# Fitting a helical minibinder to a Micromonospora DUF4352 domain

An exposed hydrophobic surface offers a binder something to bury, but covering it also takes water away from the polar groups nearby, which then need new partners. That is the problem at this site on a DUF4352 domain-containing protein from Micromonospora. The site is mostly loops, with leucine, isoleucine, valine and phenylalanine side chains scattered among serines, asparagines and charged residues. The binder has 68 residues and meets it with two helices and their connecting loop.

Target sequence: GTDTPPPATDDETENMAIGDTLILTSSDGDELRVTVQKVTTRKTGCRSYAPEPDNGTYLVADVTVEVVKGTGSINPLYFNFVDSSGTEENGLGGIFAGCGTALSSGVDLAAGTKRSGTVVFDVKSAKGKIVYAELLGGNARGSWKVG

Starting binder: MTEKEKKKLEILEEAGKLSKDAVEDFFDALGNLDISKLDPEDVGNAFKILFDDLIKVGKKAEKEVEKV

Here is the predicted structure of the unmutated complex.
């Protein structure tokens, strides 16, 4: 209904569909929007000289992060991949794969900032979820189902 | 060392541990690669990503100390 209960719990933002937007607000009035637009997989790098994935597969996520209100930080390290067996890989693992333009990082960026790019994971299995936390090692704020 | 300074250091150390692990993992990954075949822009991006994370961790630690 239109008069919804208090802000969503992690369960409501868990395993969203690819393309869904995670909306994050803070007590300071900041608002950030995070979208995993598209996910593809590769068994090799995207450039002829790129290293092969150590774990067997590059998971290439096309993402968009927008600072809507206040300030916000953008960083590929805020994305993690958790496969169905529980193995975690960070968003820097595929940085050398050469797949698109890497998501550009920034600290406390101003409202109106919108950045798109790739976050590439080096994974053993491409079935799982991409998990977002506002800081490396922070509590998960939401996730997108993959595979 | 003041109690506030000691608290700030403890918060920074705790918040930065995972970022330090990411730096170590990155250096280990580099050690396993033929650096001459890597795109320098990718290397630069990786370091910027790590540096920006450390900056954010530092800012968060500073903010948490102010709450004390």
């Amino acid at each position: 209904g239109t008069d919804t209960p208090p802000p969503a719990t992690d369960d409501e933002t868990e395993n969203m569909a690819i393309g869904d937007t995670l909306i994050l607000t803070s007590s300071d009035g900041d608002e950030l929007r995070v979208t995993v637009q598209k996910v593809t997989t590769r068994k090799t790098g995207c450039r002829s000289y790129a290293p092969e994935p150590d774990n067997g597969t590059y998971l290439v996520a096309d993402v968009t992060v927008e600072v809507v209100k206040g300030t916000g930080s953008i960083n590929p390290l805020y994305f993690n991949f958790v496969d169905s067996s529980g193995t975690e890989e960070n968003g820097l693992g595929g940085i050398f794969a050469g797949c698109g333009t890497a998501l550009s990082s920034g600290v406390d960026l101003a409202a109106g900032t919108k950045r798109s790019g790739t976050v590439v994971f080096d994974v053993k299995s491409a079935k799982g979820k991409i998990v977002y936390a506002e800081l490396l090692g922070g509590n998960a704020r939401g996730s997108w189902k993959v595979g | 060392m003041t109690e506030k300074e000691k608290k700030k250091l403890e918060i920074l150390e705790e918040a930065g541990k995972l970022s330090k692990d990411a730096v170590e993992d990155f250096f280990d990954a580099l050690g396993n690669l033929d650096i001459s075949k890597l795109d320098p822009e990718d290397v630069g991006n990786a370091f910027k990503i790590l540096f920006d994370d450390l900056i954010k961790v530092g800012k968060k630690a500073e903010k948490e100390v102010e709450k004390v």

All structures here are computer models, and every verdict on binding is a prediction drawn from them, with nothing measured. Each variant is built on the working design, the best so far, and replaces it only by outperforming it. Substituted residues always belong to the binder.

## Lys37→Ala, Leu50→Phe and Val57→Ser

Lys37, in the loop, grazes target Tyr49. On the second helix, Leu50 rests against target Leu92 and Val57 against target Leu135. Engineered into the working design, these substitutions loosen predicted binding and are dropped.

Ala37 still grazes Tyr49 and Phe50 adds target Leu77, but Ser57 only brushes Leu135, and binder Leu33 loses target Pro51. Putting a small polar group beside a leucine may cost more than the new ring gains, though the effects cannot be separated.

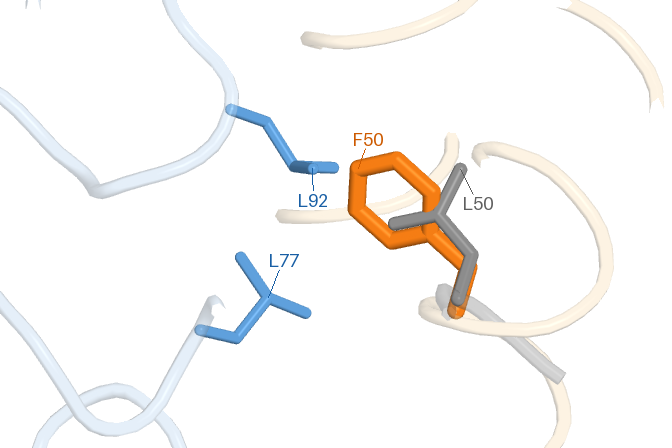
Leu50→Phe near target Leu77 and Leu92, with the old side chain in gray, the new one in orange and target residues in blue. Only one of the repeated predictions is pictured each time, with dashes for its possible hydrogen bonds; the text follows the consensus of the predictions, so the two can differ.

## Asp39→Glu

Asp39, in the loop, lightly touches target Tyr49. It would seem that lengthening it leaves predicted affinity lower, so the aspartate stays.

Glu39 hydrogen-bonds to Tyr49, but binder Leu38 loses target Pro51 and binder Val43 loses target Phe96. The extra reach may come at the expense of the loop's hydrophobic fit.

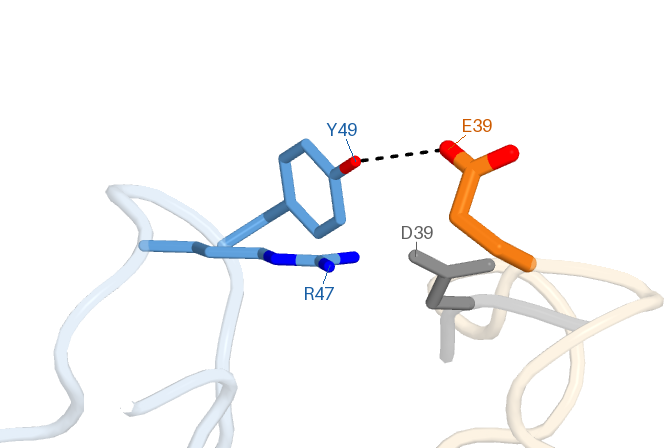
Asp39→Glu beside target Arg47 and Tyr49.

## Leu18→Lys, Phe26→Tyr and Asp52→Ser

On the first helix, Leu18 meets target Leu136 and Phe26 meets target Phe96. Asp52, on the second, hydrogen-bonds to target Ser105 and lies against Val107. Compared with the working design, this variant is predicted to bind far worse and is discarded.

Lys18 makes no lasting contact, Tyr26 shifts to target Leu92, and Ser52 keeps the hydrogen bond but loses the packing. Less hydrophobic cover at both Leu136 and Val107 is a plausible cause.

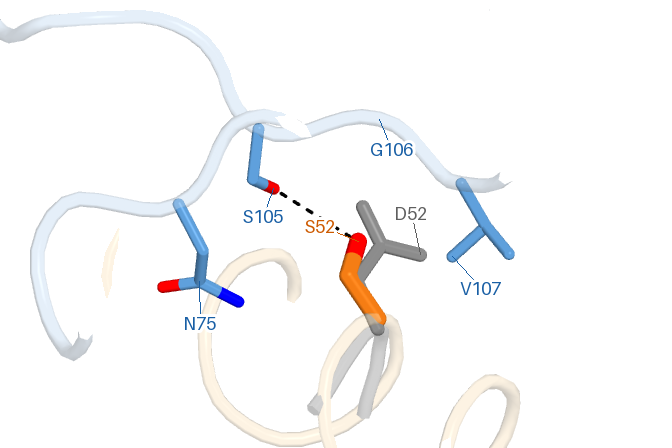
Asp52→Ser with target Asn75, Ser105, Gly106 and Val107.

## Asp42→Ala

Asp42, early in the second helix, lies against target Ile95 and Phe96. Alanine here is expected to weaken binding and is not adopted.

Ala42 touches the same residues, yet binder Leu38 loses target Pro51. Although a hydrophobic replacement looks natural in these surroundings, the aspartate may help position the preceding loop.

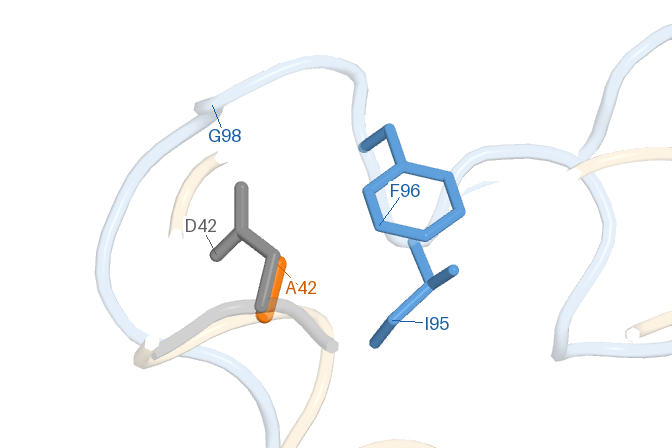
Asp42→Ala near target Ile95, Phe96 and Gly98.

## Asn32→Glu

Asn32 is a loop residue without a steady partner on the target. Predicted binding after this substitution is about the same, and the working design stands.

Glu32 also stays clear of the target, which probably explains why the added charge matters little.

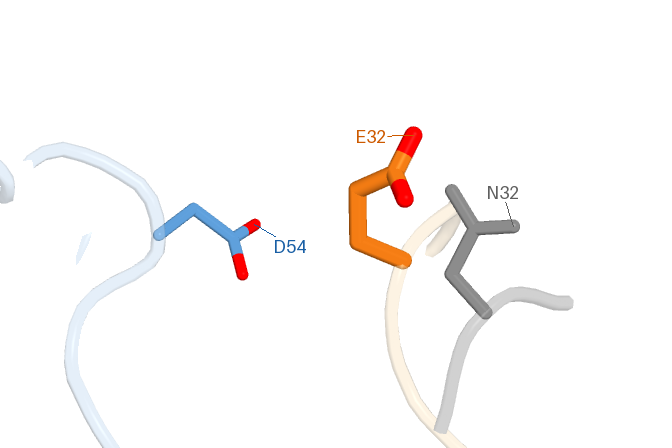
Asn32→Glu, shown with target Asp54.

## Ser19→Ala, Ala22→Ile and Asn32→Ser

On the first helix, Ser19 brushes target Leu136, while Ala22, like Asn32 in the loop, has no regular contact. Introduced together, the substitutions loosen modelled binding and are set aside.

Ile22 reaches Leu136, Ala19 lets go of it, and Ser32 grazes target Asp54. Binder Ile49 trades target Leu92 for Ile95. The added bulk may disturb the seating of the helices, but the contacts give no clear explanation.

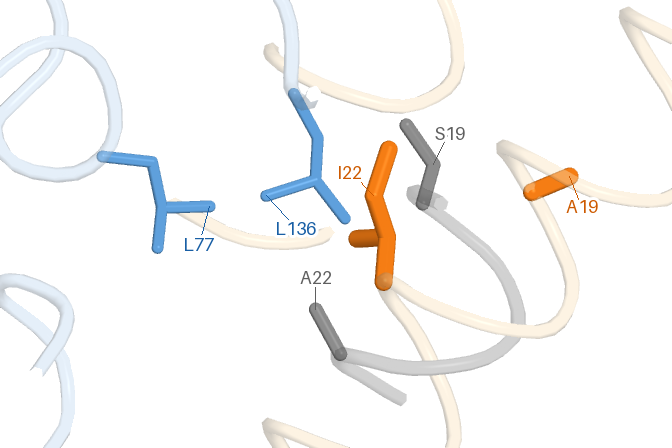
Ala22→Ile and Ser19→Ala near target Leu77 and Leu136.

## Ser19→Thr, Leu38→Met and Asp52→Ala

Ser19 skims target Leu136, Leu38 in the loop covers target Pro51 and Phe96, and Asp52 bonds to target Ser105. This combination appears to leave predicted affinity far lower and is rejected.

The model cannot place the binder reliably, so no new contacts can be read. Alanine cannot make the side-chain hydrogen bond of Asp52, which makes it one suspect.

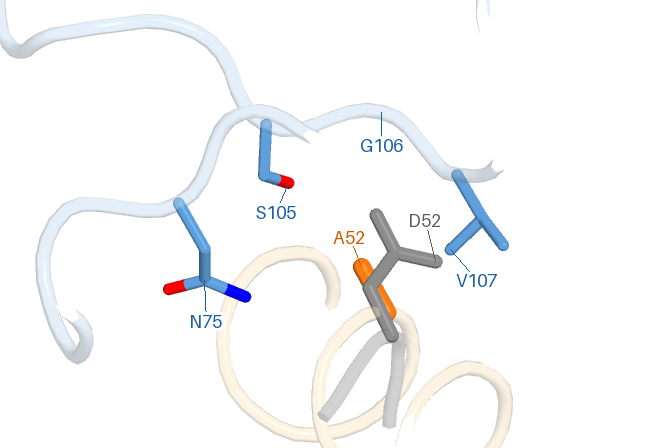
Asp52→Ala with target Asn75, Ser105, Gly106 and Val107.

## Asp53→Glu

Asp53, midway along the second helix, sits against target Leu77. Relative to the working design, predicted binding is worse, so Asp53 remains.

Glu53 hydrogen-bonds to target Tyr78 and touches Leu135, while binder Lys56 loses its salt bridge to target Asp108. The new hydrogen bond apparently does not repay the loss of the ion pair.

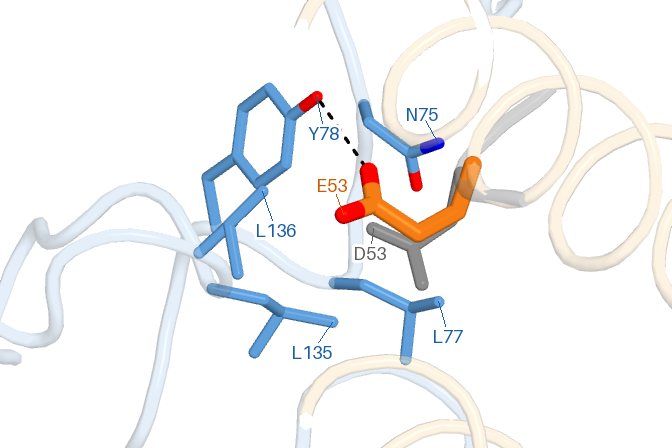
Asp53→Glu among target Asn75, Leu77, Tyr78, Leu135 and Leu136.

## Leu18→Phe, Asp42→Leu and Lys56→Leu

Leu18 contacts target Leu136, and Asp42 contacts target Ile95 and Phe96. Lys56, on the second helix, runs along target Ser73, Val107 and Leu135 and pairs with Asp108. The set is expected to weaken binding and is not kept.

Phe18 adds target Gly137, and Leu42 meets target Arg47, Phe96 and Gly98. Leu56 finds target Tyr78 but gives up Val107 and the salt bridge, and binder Leu38 again loses target Pro51. Lysine may suit position 56 because it supplies both a hydrocarbon stem and a charged tip.

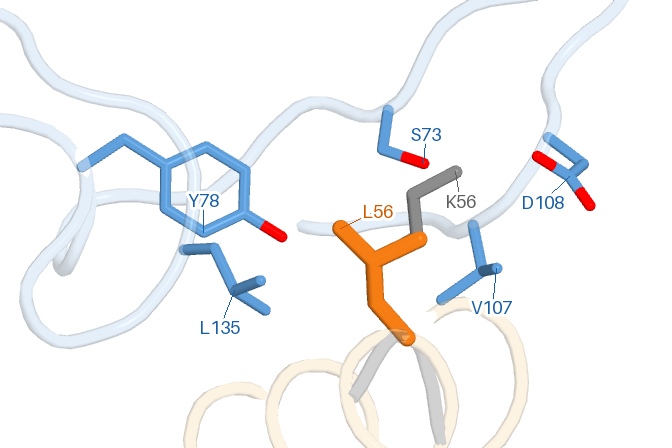
Lys56→Leu with target Ser73, Tyr78, Val107, Asp108 and Leu135.

## Phe26→Val

Phe26, on the first helix, leans against target Phe96. Predicted binding after the substitution is stronger, and this variant becomes the working design.

Val26 merely brushes target Leu92, but other residues on its helix gain partners. Glu14 meets target Leu136 and bonds to the Gly137 backbone, and Asp25 bonds to target Asn90. In this sequence, the smaller side chain may let the helix settle more favorably.

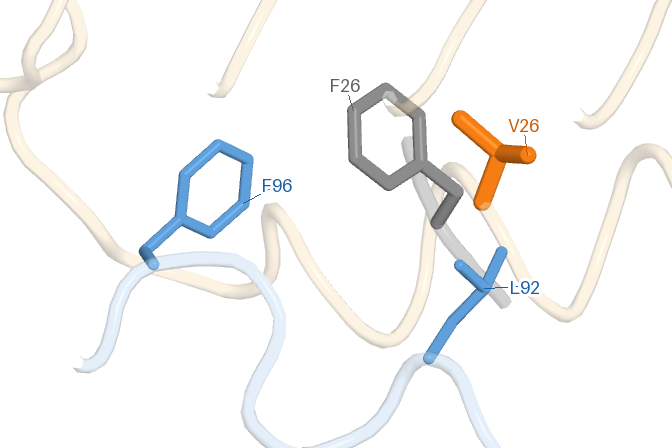
Phe26→Val near target Leu92 and Phe96.

## Glu14→Thr, Asp42→Val and Lys63→Asn

Glu14 engages target Leu136 and Gly137, Asp42 touches target Phe96, and Lys63, late in the second helix, forms a salt bridge with target Asp28. Built into the working design, these substitutions greatly loosen predicted binding and are abandoned.

Val42 keeps Phe96, but Thr14 and Asn63 lose their partners, and binder Asp39 loses a salt bridge to target Arg47. Losing polar anchors at both ends of the site probably contributes.

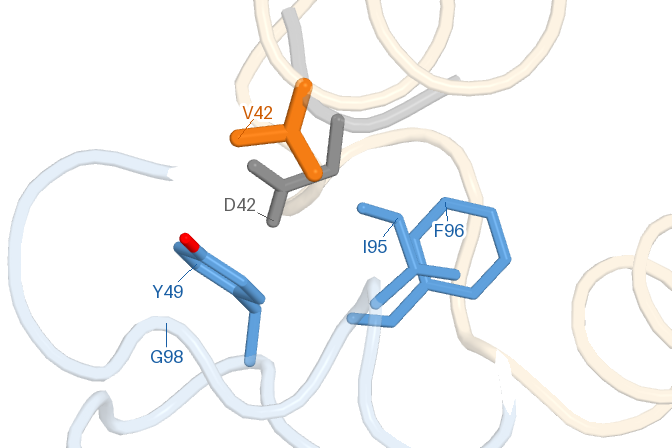
Asp42→Val with target Tyr49, Ile95, Phe96 and Gly98.

## Asp25→Lys, Asn32→Glu and Gly58→Met

Asp25, on the first helix, hydrogen-bonds to target Asn90. Neither Asn32 nor Gly58, on the second helix, holds the target. It would seem that these substitutions leave predicted affinity higher, and all three enter the working design.

Lys25 gives up the hydrogen bond but lies along target Leu77 and Asn90, while Glu32 and Met58 make no steady contact. Since Glu32 made little difference alone earlier, the likelier contributors are the lysine's long stem and methionine's greater preference for a helix than glycine's.

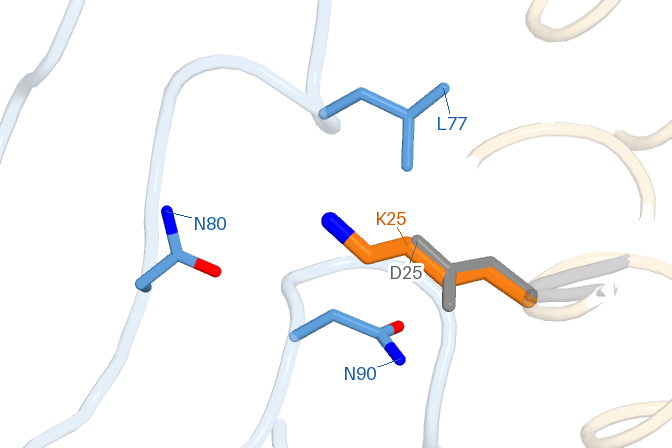
Asp25→Lys near target Leu77, Asn80 and Asn90.

## Glu24→Asp, Lys25→Asp and Asp52→Asn

Glu24, on the first helix, has no target partner, and Lys25 lies along target Leu77 and Asn90. Asp52 now bonds to both target Ser105 and the Gly106 backbone. Against the working design, the modelled binding is worse, so nothing carries forward.

The binder adopts a different pose, with Asp25 against target Ile95 and Ala102, and both Asp24 and Asn52 out of contact. Asparagine resembles aspartate in shape but lacks its charge, which may matter for holding the Ser105 loop.

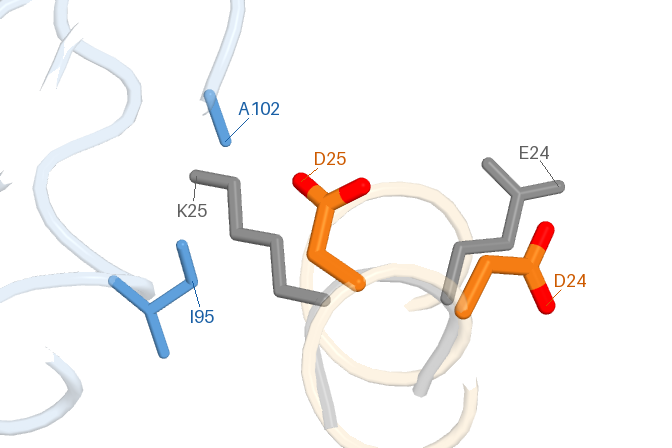
Lys25→Asp and Glu24→Asp with target Ile95 and Ala102, the old binder laid onto the new pose.

## Ala15→Ser, Ala29→Phe and Leu38→Pro

On the first helix, Ala15 has no steady contact and Ala29 meets target Leu92. Leu38 covers target Pro51 and Phe96. These substitutions are expected to weaken binding severely and are discarded.

Ser15 finds no partner, while Phe29 and Pro38 both touch Phe96. Binder Leu30 loses that ring, Pro38 and binder Leu33 both lack contact with Pro51, and binder Glu32 nears the like-charged target Asp54. A bulky ring and a constrained backbone may together disrupt the leucine cluster.

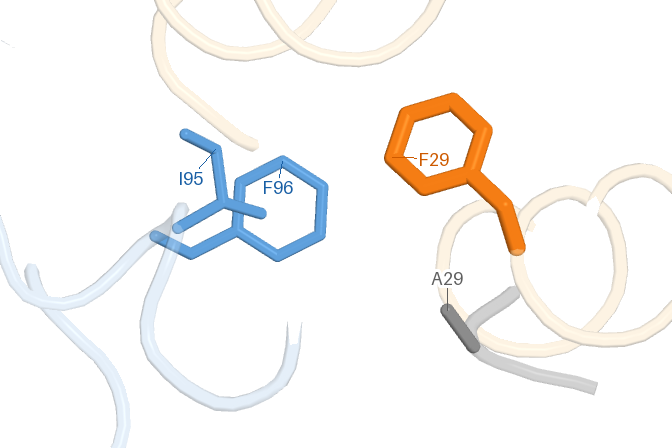
Ala29→Phe with target Ile95 and Phe96, the old binder laid onto the new pose.

## Lys59→Tyr

Lys59, on the second helix, forms a salt bridge with target Asp108. Predicted binding after the substitution is essentially unchanged, so the lysine stays.

Tyr59 rests on target Val107 instead. The new packing seems to offset the lost ion pair, perhaps because Lys56 is also within reach of Asp108.

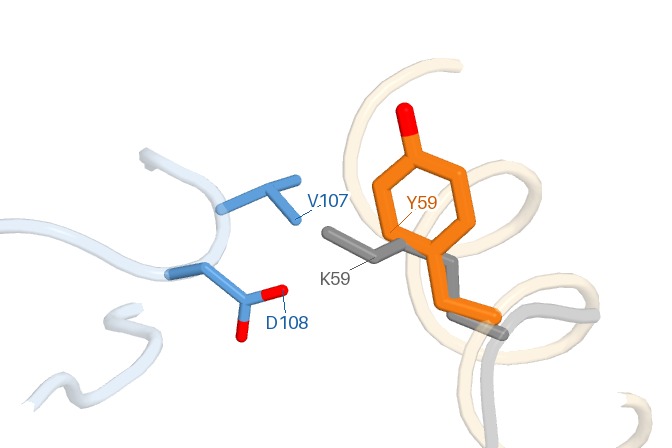
Lys59→Tyr beside target Val107 and Asp108.

## Leu30→Phe, Leu38→Met and Ala61→Ile

Leu30, on the first helix, shares target Phe96 with Leu38, which also covers target Pro51. Ala61, on the second helix, grazes target Leu136. Placed in the working design, the substitutions loosen predicted binding and are not retained.

Phe30 and Met38 keep Phe96, and Ile61 still only grazes Leu136. Met38 misses Pro51, and binder Ala46 loses target Ile95, suggesting that the new side chains fit this patch less well.

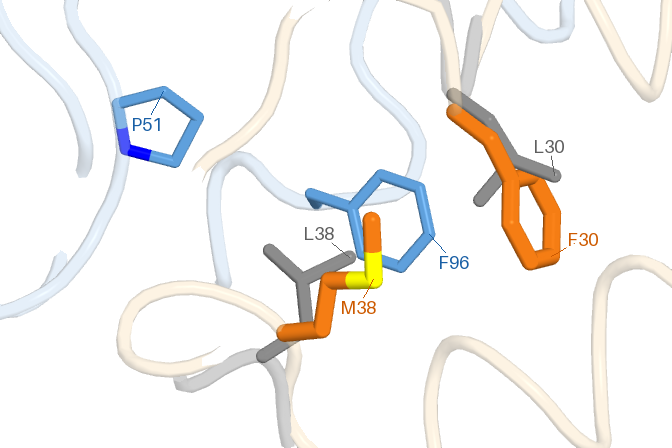
Leu38→Met and Leu30→Phe around target Pro51 and Phe96.

## Ala46→Leu

Ala46, on the second helix, touches target Ile95. Leucine appears to leave predicted affinity about where it was, and the working design keeps alanine.

Leu46 meets target Leu92 and Phe96 instead, apparently exchanging one hydrophobic contact surface for another of similar worth.

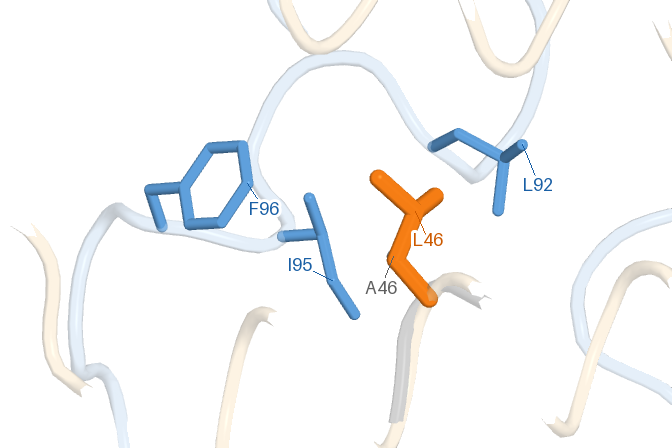
Ala46→Leu among target Leu92, Ile95 and Phe96.

## Glu14→Arg, Asp39→Glu and Asn45→Gly

Glu14 lies against target Leu136, Asp39 bonds to target Tyr49, and Asn45, on the second helix, skims target Ala102. Beside the working design, this variant is predicted to bind far worse and is dropped.

Arg14 bonds to the Leu136 backbone, and binder Asp42 pairs with target Arg47. However, Glu39 and Gly45 lose contact, and binder Glu32 approaches the acidic target Asp54 and Asp122. Glu39 was already unfavorable alone, and glycine may destabilize the helix.

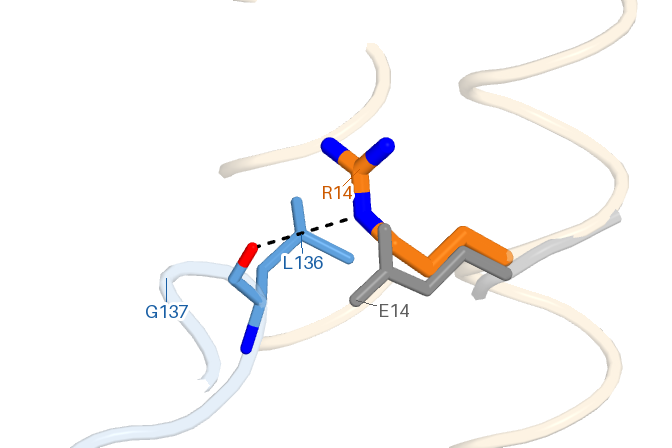
Glu14→Arg near target Leu136 and Gly137.

## Leu18→Gln, Val26→Phe and Glu64→Met

Leu18 touches target Leu136, Val26 now rests on target Leu92, and Glu64, near the end of the second helix, has no steady partner. The combination is expected to improve binding and becomes the working design.

Gln18 keeps its contact with Leu136 and adds a hydrogen bond to that residue's backbone. Met64 and binder Ala15 also meet Leu136, and binder Lys60 bonds to its backbone. The restored Phe26 only grazes Leu92. Fuller enclosure of Leu136 is a likely reason, though no single substitution can take the credit.

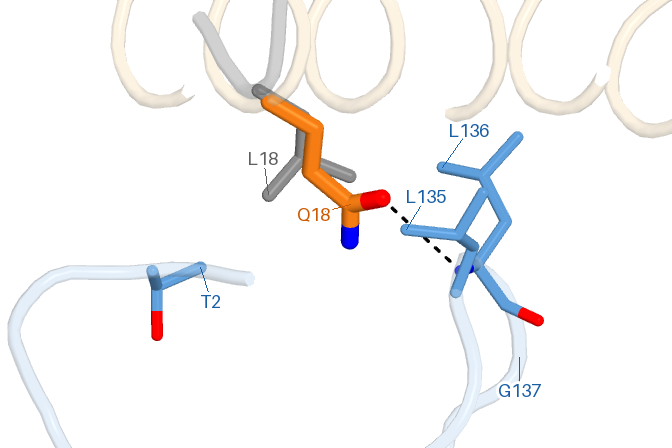
Leu18→Gln with target Thr2, Leu135, Leu136 and Gly137.

## The resulting design

The best design overall carries Leu18→Gln, Asp25→Lys, Asn32→Glu, Gly58→Met and Glu64→Met, with position 26 back at phenylalanine. It is predicted to bind far better than the starting design, and its interface is modelled with confidence.

Final binder: MTEKEKKKLEILEEAGKQSKDAVEKFFDALGELDISKLDPEDVGNAFKILFDDLIKVMKKAEKMVEKV

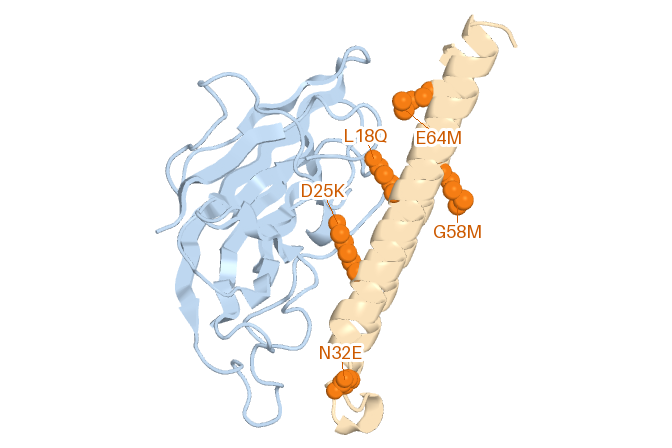
The whole final complex, with the target in pale blue, the binder in pale orange and the side chains that differ from the start as orange spheres.

## What this target wants from a binder

The predictions favor hydrophobic cover combined with well-placed polar groups. Around target Pro51 and Phe96, they favor leucines at binder positions 30, 33 and 38, with short aspartates at 39 and 42. In the middle, binder Ile49 covers target Pro76, Leu77 and Leu92, and the stem of Lys25 reaches target Leu77 and Asn90.

At target Ser105 through Asp108, the favored arrangement has binder Lys48 and Asp52 supplying hydrogen bonds, Ile55 covering Val107, and Lys56 providing both packing and charge. Every replacement of Asp52 fares worse, although none is tested alone. At the far end, binder Val57 covers target Leu135 and Lys63 pairs with target Asp28. Target Leu136 is best served by side chains that cover it or bond to its backbone, as binder Glu14, Gln18, Lys60 and Met64 do.

Positions 32, 46 and 59 tolerate some change, and the preference at 26 may depend on the rest of the sequence. The predictions argue against lengthening Asp39 or Asp53, making Asp42 hydrophobic, and giving up the loop's contact with target Pro51. A new contact is worth little here if it displaces one the interface already relies on.